An aspartate in a short, glycine-rich loop was the landmark of this site on a bacterial DUF2188 domain-containing protein. Beside it lay a surface of strands and loops bearing histidines, prolines and a valine. The binder was a nanobody. All structures and binding effects described here were computed, and none was measured.

The target: MTDKDRHVVPNPNGGWEVKKPGAGRASAHTDTQAQASARAREITANTGGETVVHGRDGRIRQKDTSPKGHDPNPPRDKR

The starting nanobody: QVQLVESGGGLVQPGRSLRLSCAASGYSSSFIVMAWYRQAPGKQRELVASIFVNGATYYADSVKGRFTISRDNGKNTVYLQMNSLKPEDTAVYYCNVEPYDYWGQGTQVTVSS

Predicted complex (target, then binder):
Amino acid sequence: MTDKDRHVVPNPNGGWEVKKPGAGRASAHTDTQAQASARAREITANTGGETVVHGRDGRIRQKDTSPKGHDPNPPRDKR
Amino acid sequence: QVQLVESGGGLVQPGRSLRLSCAASGYSSSFIVMAWYRQAPGKQRELVASIFVNGATYYADSVKGRFTISRDNGKNTVYLQMNSLKPEDTAVYYCNVEPYDYWGQGTQVTVSS
Repeated sequence: MTDKDRHVVPNPNGGWEVKKPGAGRASAHTDTQAQASARAREITANTGGETVVHGRDGRIRQKDTSPKGHDPNPPRDKR
Repeated sequence: QVQLVESGGGLVQPGRSLRLSCAASGYSSSFIVMAWYRQAPGKQRELVASIFVNGATYYADSVKGRFTISRDNGKNTVYLQMNSLKPEDTAVYYCNVEPYDYWGQGTQVTVSS
């Protein structure tokens, strides 16, 4: 688990939040999942981490690799 | 290496209660999600309940109002309080965590006269 990543999770009191692994406070709190996802992507664009979106049941619904920090392909063939 | 160990299963009569525990070791941070699944013979494994590191919870419709999930972030431990148990709750109960999708070996719960 890396402090570069951000997780989009439901907030128990309503809305959604952006959570850094290990942090006590949320990085952001928004009304909708889409707003939280956008905030998380802005953060990971700067940190190089992944944005991980969880459904309300806890299951991971989406992982977004930032453009700066991650090449999901093996390095052998490309750019 | 992360290991998940479930405990608290057993044989009980309908209407009684059990409390399951799952302790995670080999990991220093809190998991974002800890969850309980169950699988009865011949059936698909199903999500029973999950709890996020911030306290948000989810319950399957079949257990709402009877089961309560909780966690102790300092111990990386998740609990399932199972009240008003029914024969259809009979299954092997598995602990699961996210991210990394680690699973425990399971604990048997049998609800029978």

Numbering ran sequentially along each chain, not by an antibody scheme. The nanobody's Leu47, Ser50 and Tyr58 met that aspartate, the target's Asp57, while its Phe52, in CDR2, lay between the loop and the neighbouring strands. Each design was compared with the parent sequence, meaning the best so far, initially the starting nanobody.

## Design 1: positions 32 and 54

Glutamine went in place of Ile32, which rested on the target's His7 and His54, and isoleucine in place of Asn54, which touched target Pro12 and hydrogen-bonded to target Glu17 and the Pro10 backbone. When it came to these swaps, predicted binding got far worse.

No reliable pose emerged. Isoleucine's side chain cannot hydrogen-bond and glutamine is costly to bury, so either could have been responsible.

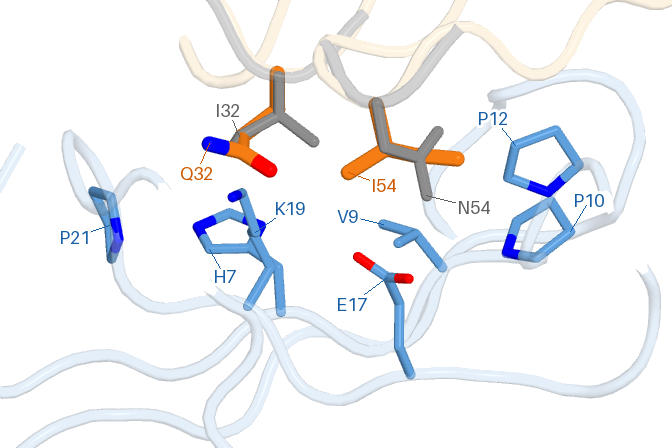
Isoleucine in place of Asn54 and glutamine in place of Ile32, laid onto the parent's pose, with old side chains gray, new ones orange and target residues, including His7, Pro10 and Glu17, blue. Dashes in these pictures mark polar contacts in a single prediction; the text goes by what most predictions agree on, which may be fewer bonds.

## Design 2: positions 32 and 98

This design had phenylalanine in place of Ile32, beside the two target histidines, and aspartate in place of Glu98, which lay against target Ile60. The short version: worse predicted binding.

Phe32 kept target His7 but traded His54 for Lys19 and Pro21, and Asp98 made no lasting contact. The ring was perhaps too bulky, or the aspartate too short.

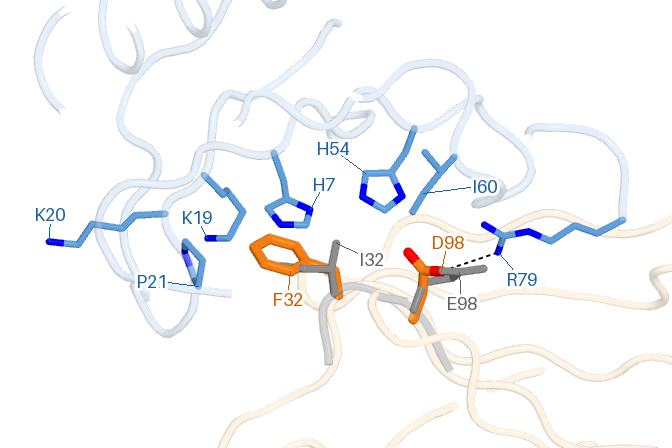
Phenylalanine in place of Ile32 and aspartate in place of Glu98, with target His7, Lys19, Pro21, His54 and Ile60.

## Design 3: positions 32, 52 and 53

Leucine went in place of Ile32, histidine in place of Phe52 and tryptophan in place of Val53. Ile32 had touched the target histidines, Phe52 had spanned target Val9, Pro10, His54, Arg56 and Gly58, and Val53 had grazed target Lys19. Predicted affinity after these swaps was greatly reduced.

The nanobody could not be placed with confidence. A smaller, more polar ring at central position 52 was one plausible cause.

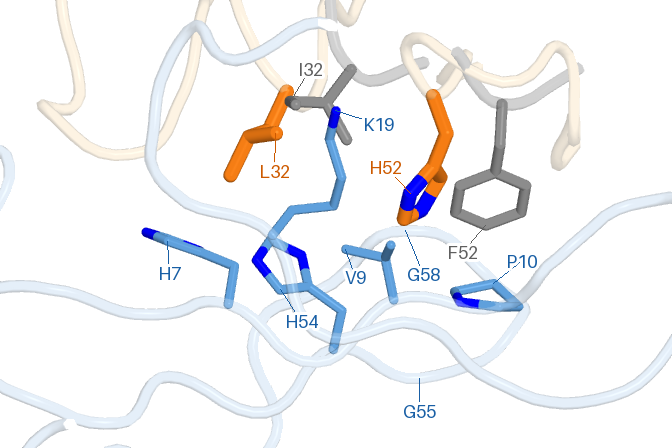
Histidine in place of Phe52 and leucine in place of Ile32, with target His7, Val9, Pro10 and His54.

## Design 4: positions 32 and 33

Phenylalanine in place of Ile32, the target histidines' neighbour, came with alanine in place of Val33, which covered target Gly58. In this mutant, modelled binding was sharply diminished.

Its pose was uncertain. Enlarging one CDR1 side chain while trimming the next may have spoiled their joint fit.

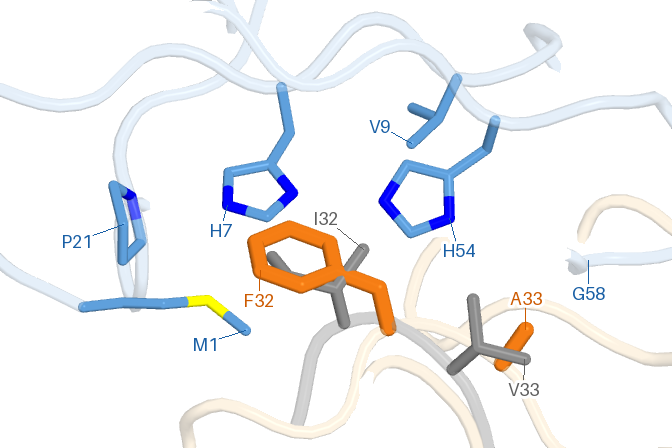
Phenylalanine in place of Ile32 and alanine in place of Val33, with target His7, His54 and Gly58.

## Design 5: positions 30 and 101

Threonine went in place of Ser30 and glutamate in place of Asp101, neither of which had steadily touched the target. As for this pair, predicted binding stayed about where it was.

The new residues found no lasting partners either, as suited conservative swaps outside the interface. The parent sequence was retained.

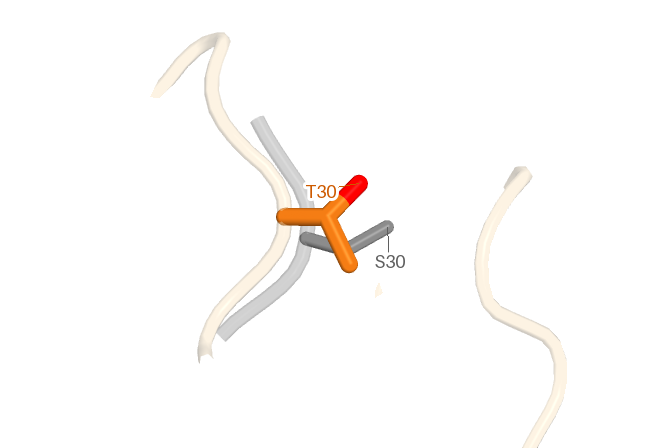
Threonine in place of Ser30, with no target residue near enough to draw.

## Design 6: positions 32 and 58

Leucine in place of Ile32, at the target histidines, accompanied aspartate in place of Tyr58, which leaned on target Asp57. In short, binding was expected to be far worse.

There was no dependable pose to inspect. The new aspartate may have been repelled by target Asp57, though leucine's different branching could also have mattered.

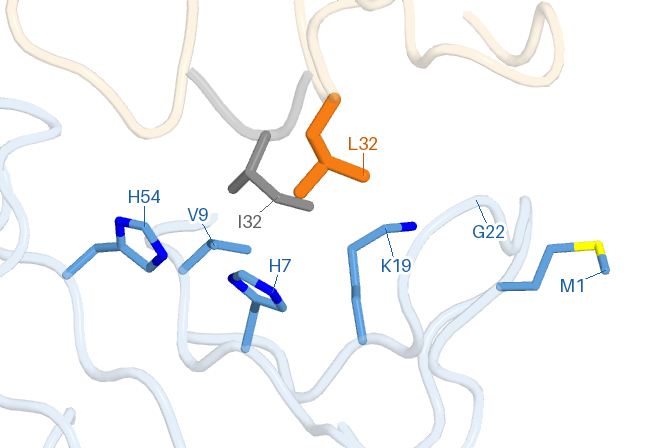
Leucine in place of Ile32, with target His7, Val9 and His54.

## Design 7: positions 32 and 100

Here proline stood in place of Ile32, which met target His7 and His54, and histidine in place of Tyr100, which met target Met1. Computed affinity afterwards was much reduced.

The binding geometry remained unresolved. Proline restricts the backbone and might have distorted CDR1, but its effect was not isolated.

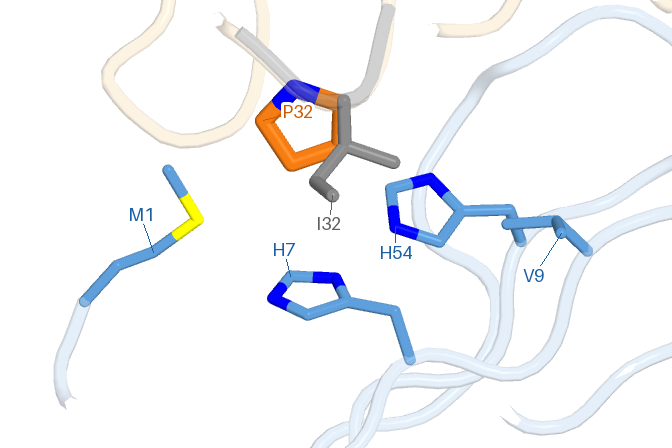
Proline in place of Ile32, with target Met1, His7, Val9 and His54.

## Design 8: positions 56 and 58

Valine went in place of Ala56, which sat against target Pro10 and Pro12, and methionine in place of Tyr58, beside target Asp57. The mutant's predicted binding was diminished.

Both new residues kept the same partners, so the contacts did not explain the loss. Possibly a flexible methionine covered the loop less well than a flat ring.

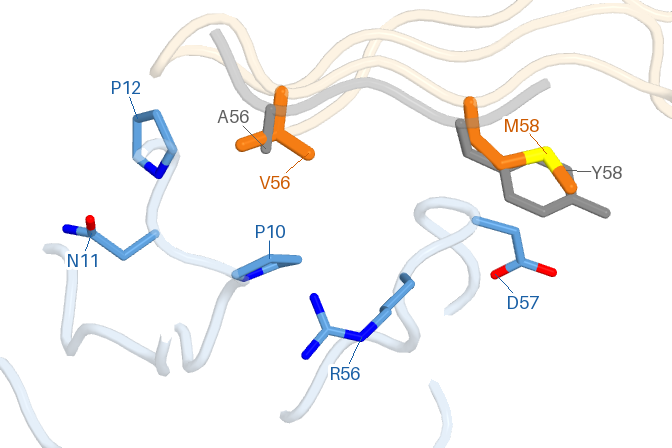
Valine in place of Ala56 and methionine in place of Tyr58, with target Pro10, Pro12 and Asp57.

## Design 9: positions 52, 54 and 98

This design carried aspartate in place of Phe52, arginine in place of Asn54 and histidine in place of Glu98. The old residues had, respectively, covered the site's centre, hydrogen-bonded to target Pro10 and Glu17, and touched target Ile60. When it came to this trio, modelled binding got far worse.

No convincing pose was found. A charge against the target's nonpolar Val9 and Pro10 was probably costly, and arginine may have been too long for asparagine's hydrogen bonds.

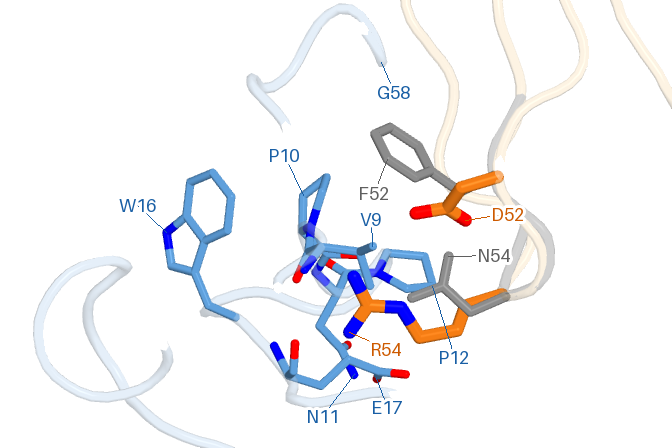
Aspartate in place of Phe52 and arginine in place of Asn54, laid onto the parent's pose, with target Val9, Pro10, Pro12 and Glu17.

## Design 10: positions 52 and 56

Leucine went in place of Phe52, the central ring, and glycine in place of Ala56, which touched target Pro10 and Pro12. The short version for these swaps: predicted binding was much weaker.

The pose was too doubtful to read. Both swaps removed nonpolar surface, and glycine may also have loosened CDR2.

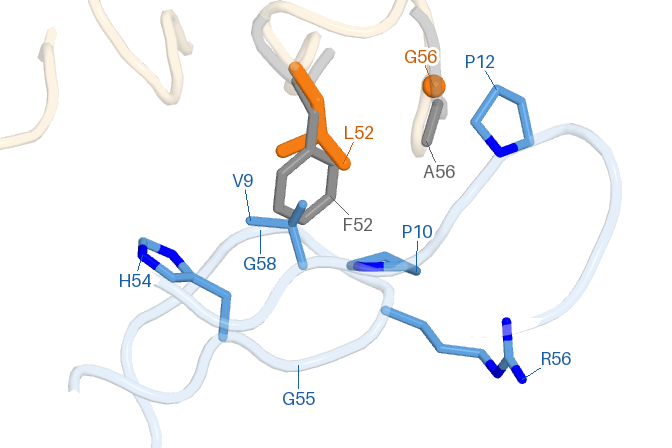
Leucine in place of Phe52 and glycine in place of Ala56, with target Val9, Pro10, Pro12 and His54.

## Design 11: positions 27, 58 and 98

The swaps were isoleucine in place of Tyr27, glycine in place of Tyr58 and valine in place of Glu98. Tyr27 had no steady partner, while the other two touched target Asp57 and Ile60, respectively. Expected affinity after the changes fell steeply.

No trustworthy complex resulted. Stripping away the ring beside target Asp57 was a reasonable suspect.

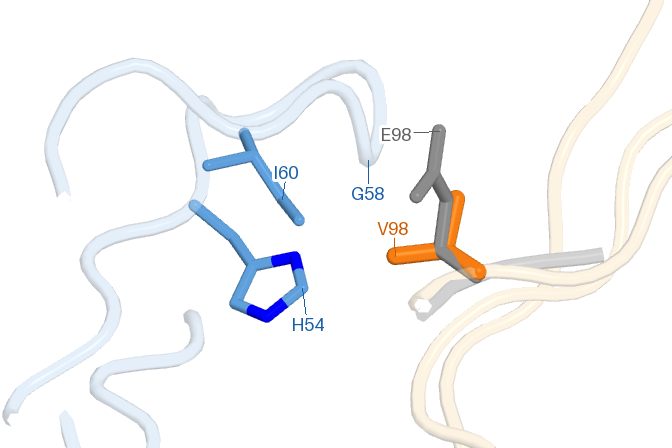
Valine in place of Glu98, laid onto the parent's pose, with target His54, Gly58 and Ile60.

## Design 12: positions 58 and 99

Tryptophan went in place of Tyr58, which rested on target Asp57, and isoleucine in place of Pro99, which brushed target His7. In this mutant, predicted binding was enhanced.

Trp58 covered both Arg56 and Asp57 of the target, while Ile99 only grazed target Ile60. Elsewhere, Val33 gained target His54 and Glu98 ceased packing against target Ile60. The broader ring plausibly fitted the loop better, though removing proline may also have helped CDR3. Both swaps entered the parent sequence.

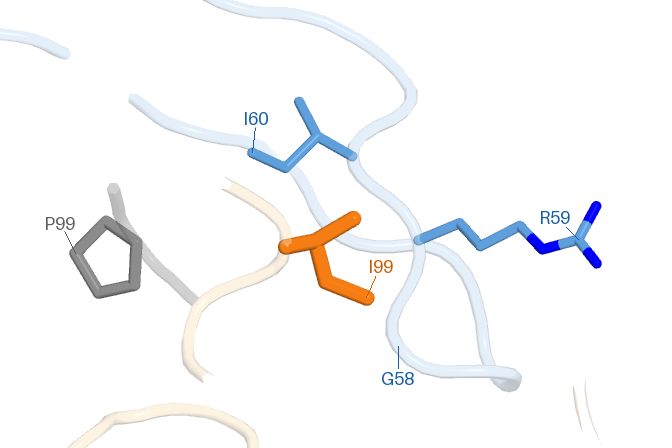
Isoleucine in place of Pro99, with the old binder laid onto the new pose beside target Gly58, Arg59 and Ile60.

## Design 13: positions 27, 56 and 101

Arginine went in place of Tyr27, proline in place of Ala56 and asparagine in place of Asp101. Only Ala56 had steady partners, target Pro10 and Pro12. As for these three, computed binding got better.

Pro56 kept both prolines as neighbours, and the other new residues made no lasting contact. Val53 settled against target Lys19 and Ile99 against target Val52, while Asn54 lost target Pro12. Proline may have stiffened the CDR2 turn, although the added net positive charge could have contributed. All three swaps were carried forward.

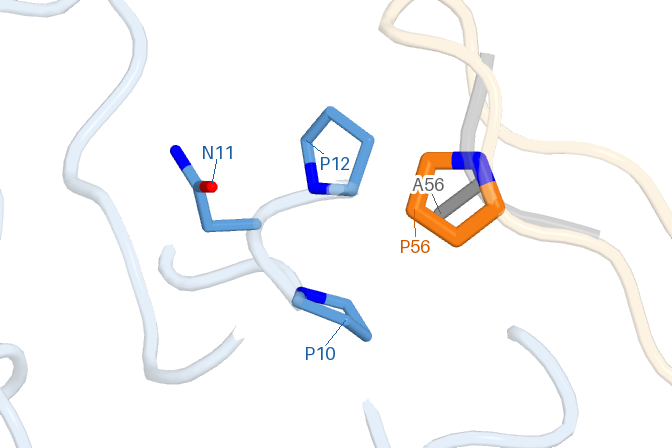
Proline in place of Ala56, with target Pro10, Asn11 and Pro12.

## Design 14: positions 30 and 52

Aspartate in place of Ser30, which lacked a steady partner, came with leucine in place of Phe52, which touched target Val9, Pro10, His54, Arg56 and Gly58. In brief, modelled binding was far worse.

Leu52 held only target Val9 and Pro10, and Asp30 skimmed target Met1. Leucine apparently could not bridge to the target's Asp57 loop as the ring had.

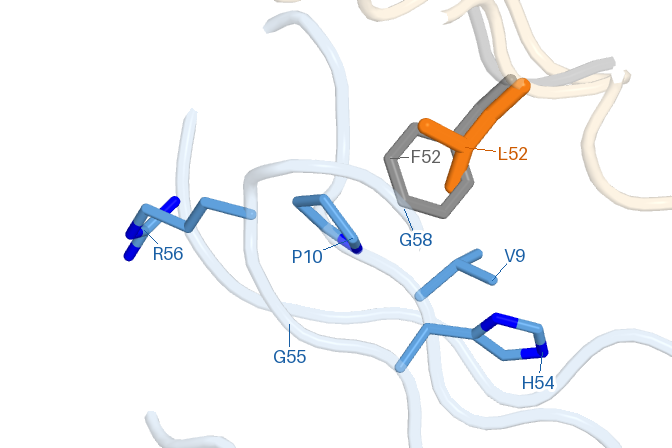
Leucine in place of Phe52, with target Val9, Pro10, His54, Arg56 and Gly58.

## Design 15: positions 28 and 98

Threonine went in place of Ser28, which made no stable contact, and tyrosine in place of Glu98, which by now only brushed target Met1 and His7. Predicted affinity after this pair was greatly reduced.

The nanobody adopted a different pose, with Tyr98 on target Val9, Pro12 and Lys19, and Thr28 without a partner. Perhaps the added ring did not fit the original arrangement in this CDR3.

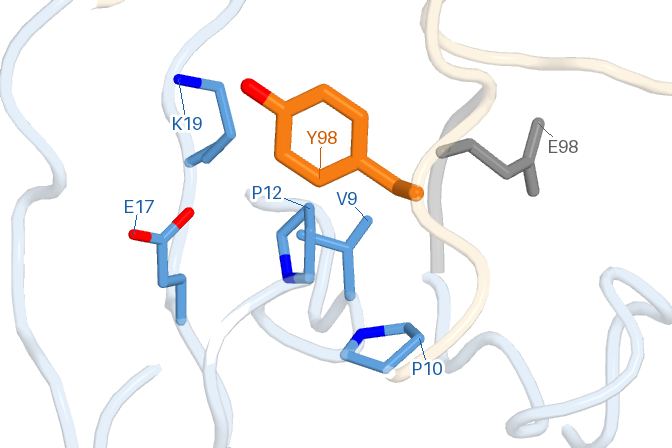
Tyrosine in place of Glu98, with the old binder laid onto the new pose beside target Val9, Pro12 and Lys19.

## Design 16: positions 32 and 100

Histidine went in place of both Ile32, which lay on target His7, and Tyr100, which touched target Met1 and hydrogen-bonded to its backbone. This mutant's modelled binding was severely diminished.

The pose shifted: His32 met target Lys19, His100 packed and hydrogen-bonded with target His54, and Ile99 lost target Val52. The new hydrogen bond seemingly did not repay the disturbed packing.

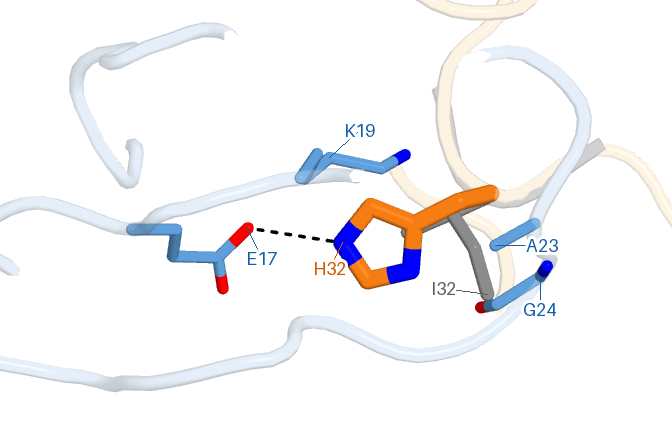
Histidine in place of Ile32, with the old binder laid onto the new pose beside target Glu17 and Lys19.

## Design 17: positions 98 and 100

Tyrosine went in place of Glu98, which lightly touched target Met1 and His7, and aspartate in place of Tyr100, which held target Met1. When it came to this combination, predicted binding got better.

Tyr98 lay against target Gly58 and Arg59, Asp100 had no steady contact, and Ile99 lost target Val52 and Ile60. Since the same tyrosine had fared badly in design 15, context evidently mattered, and removing one CDR3 ring may have made room for another. Both swaps were kept.

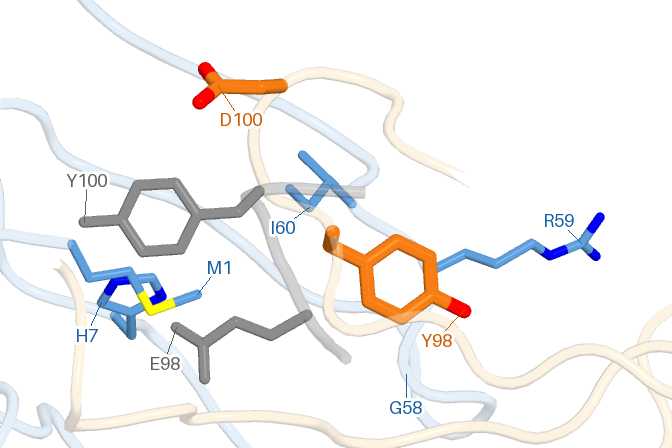
Tyrosine in place of Glu98 and aspartate in place of Tyr100, with target Met1, His7, Gly58 and Arg59.

## What the target wanted

Design 17 was the best overall, with predicted binding far better than at the start and a confidently modelled interface. It had acquired Arg27, Pro56, Trp58, Tyr98, Ile99, Asp100 and Asn101.

Its sequence: QVQLVESGGGLVQPGRSLRLSCAASGRSSSFIVMAWYRQAPGKQRELVASIFVNGPTWYADSVKGRFTISRDNGKNTVYLQMNSLKPEDTAVYYCNVYIDNYWGQGTQVTVSS

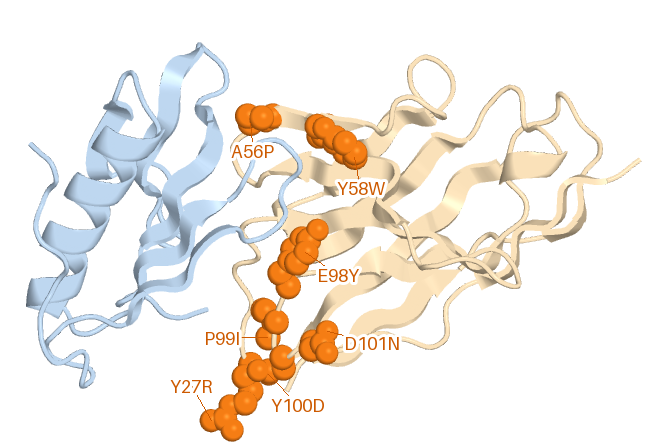
The whole final complex, with the target pale blue, the binder pale orange and the side chains that differ from the start as orange spheres.

No swap was tested alone, so each preference remained an inference. The predictions favored aromatic rings around the target's aspartate loop: Phe52 bridging from it to target Val9 and Pro10, Trp58 over target Arg56 and Asp57, and Tyr98, when accompanied by Asp100, against target Gly58 and Arg59. The binder's Val33 and Leu47 added nonpolar packing, and its small, polar Ser50 hydrogen-bonded to the backbone of target Asp57.

Across the rest of the site, they favored Ile32 against target His7, Val53 against target Lys19, a short amide, Asn54, bonding to target Pro10 and Glu17, and a compact, rigid Pro56 beside the target's prolines. They disfavored every design that replaced the binder's Ile32, Phe52 or Asn54, or left its position 58 without an aromatic ring.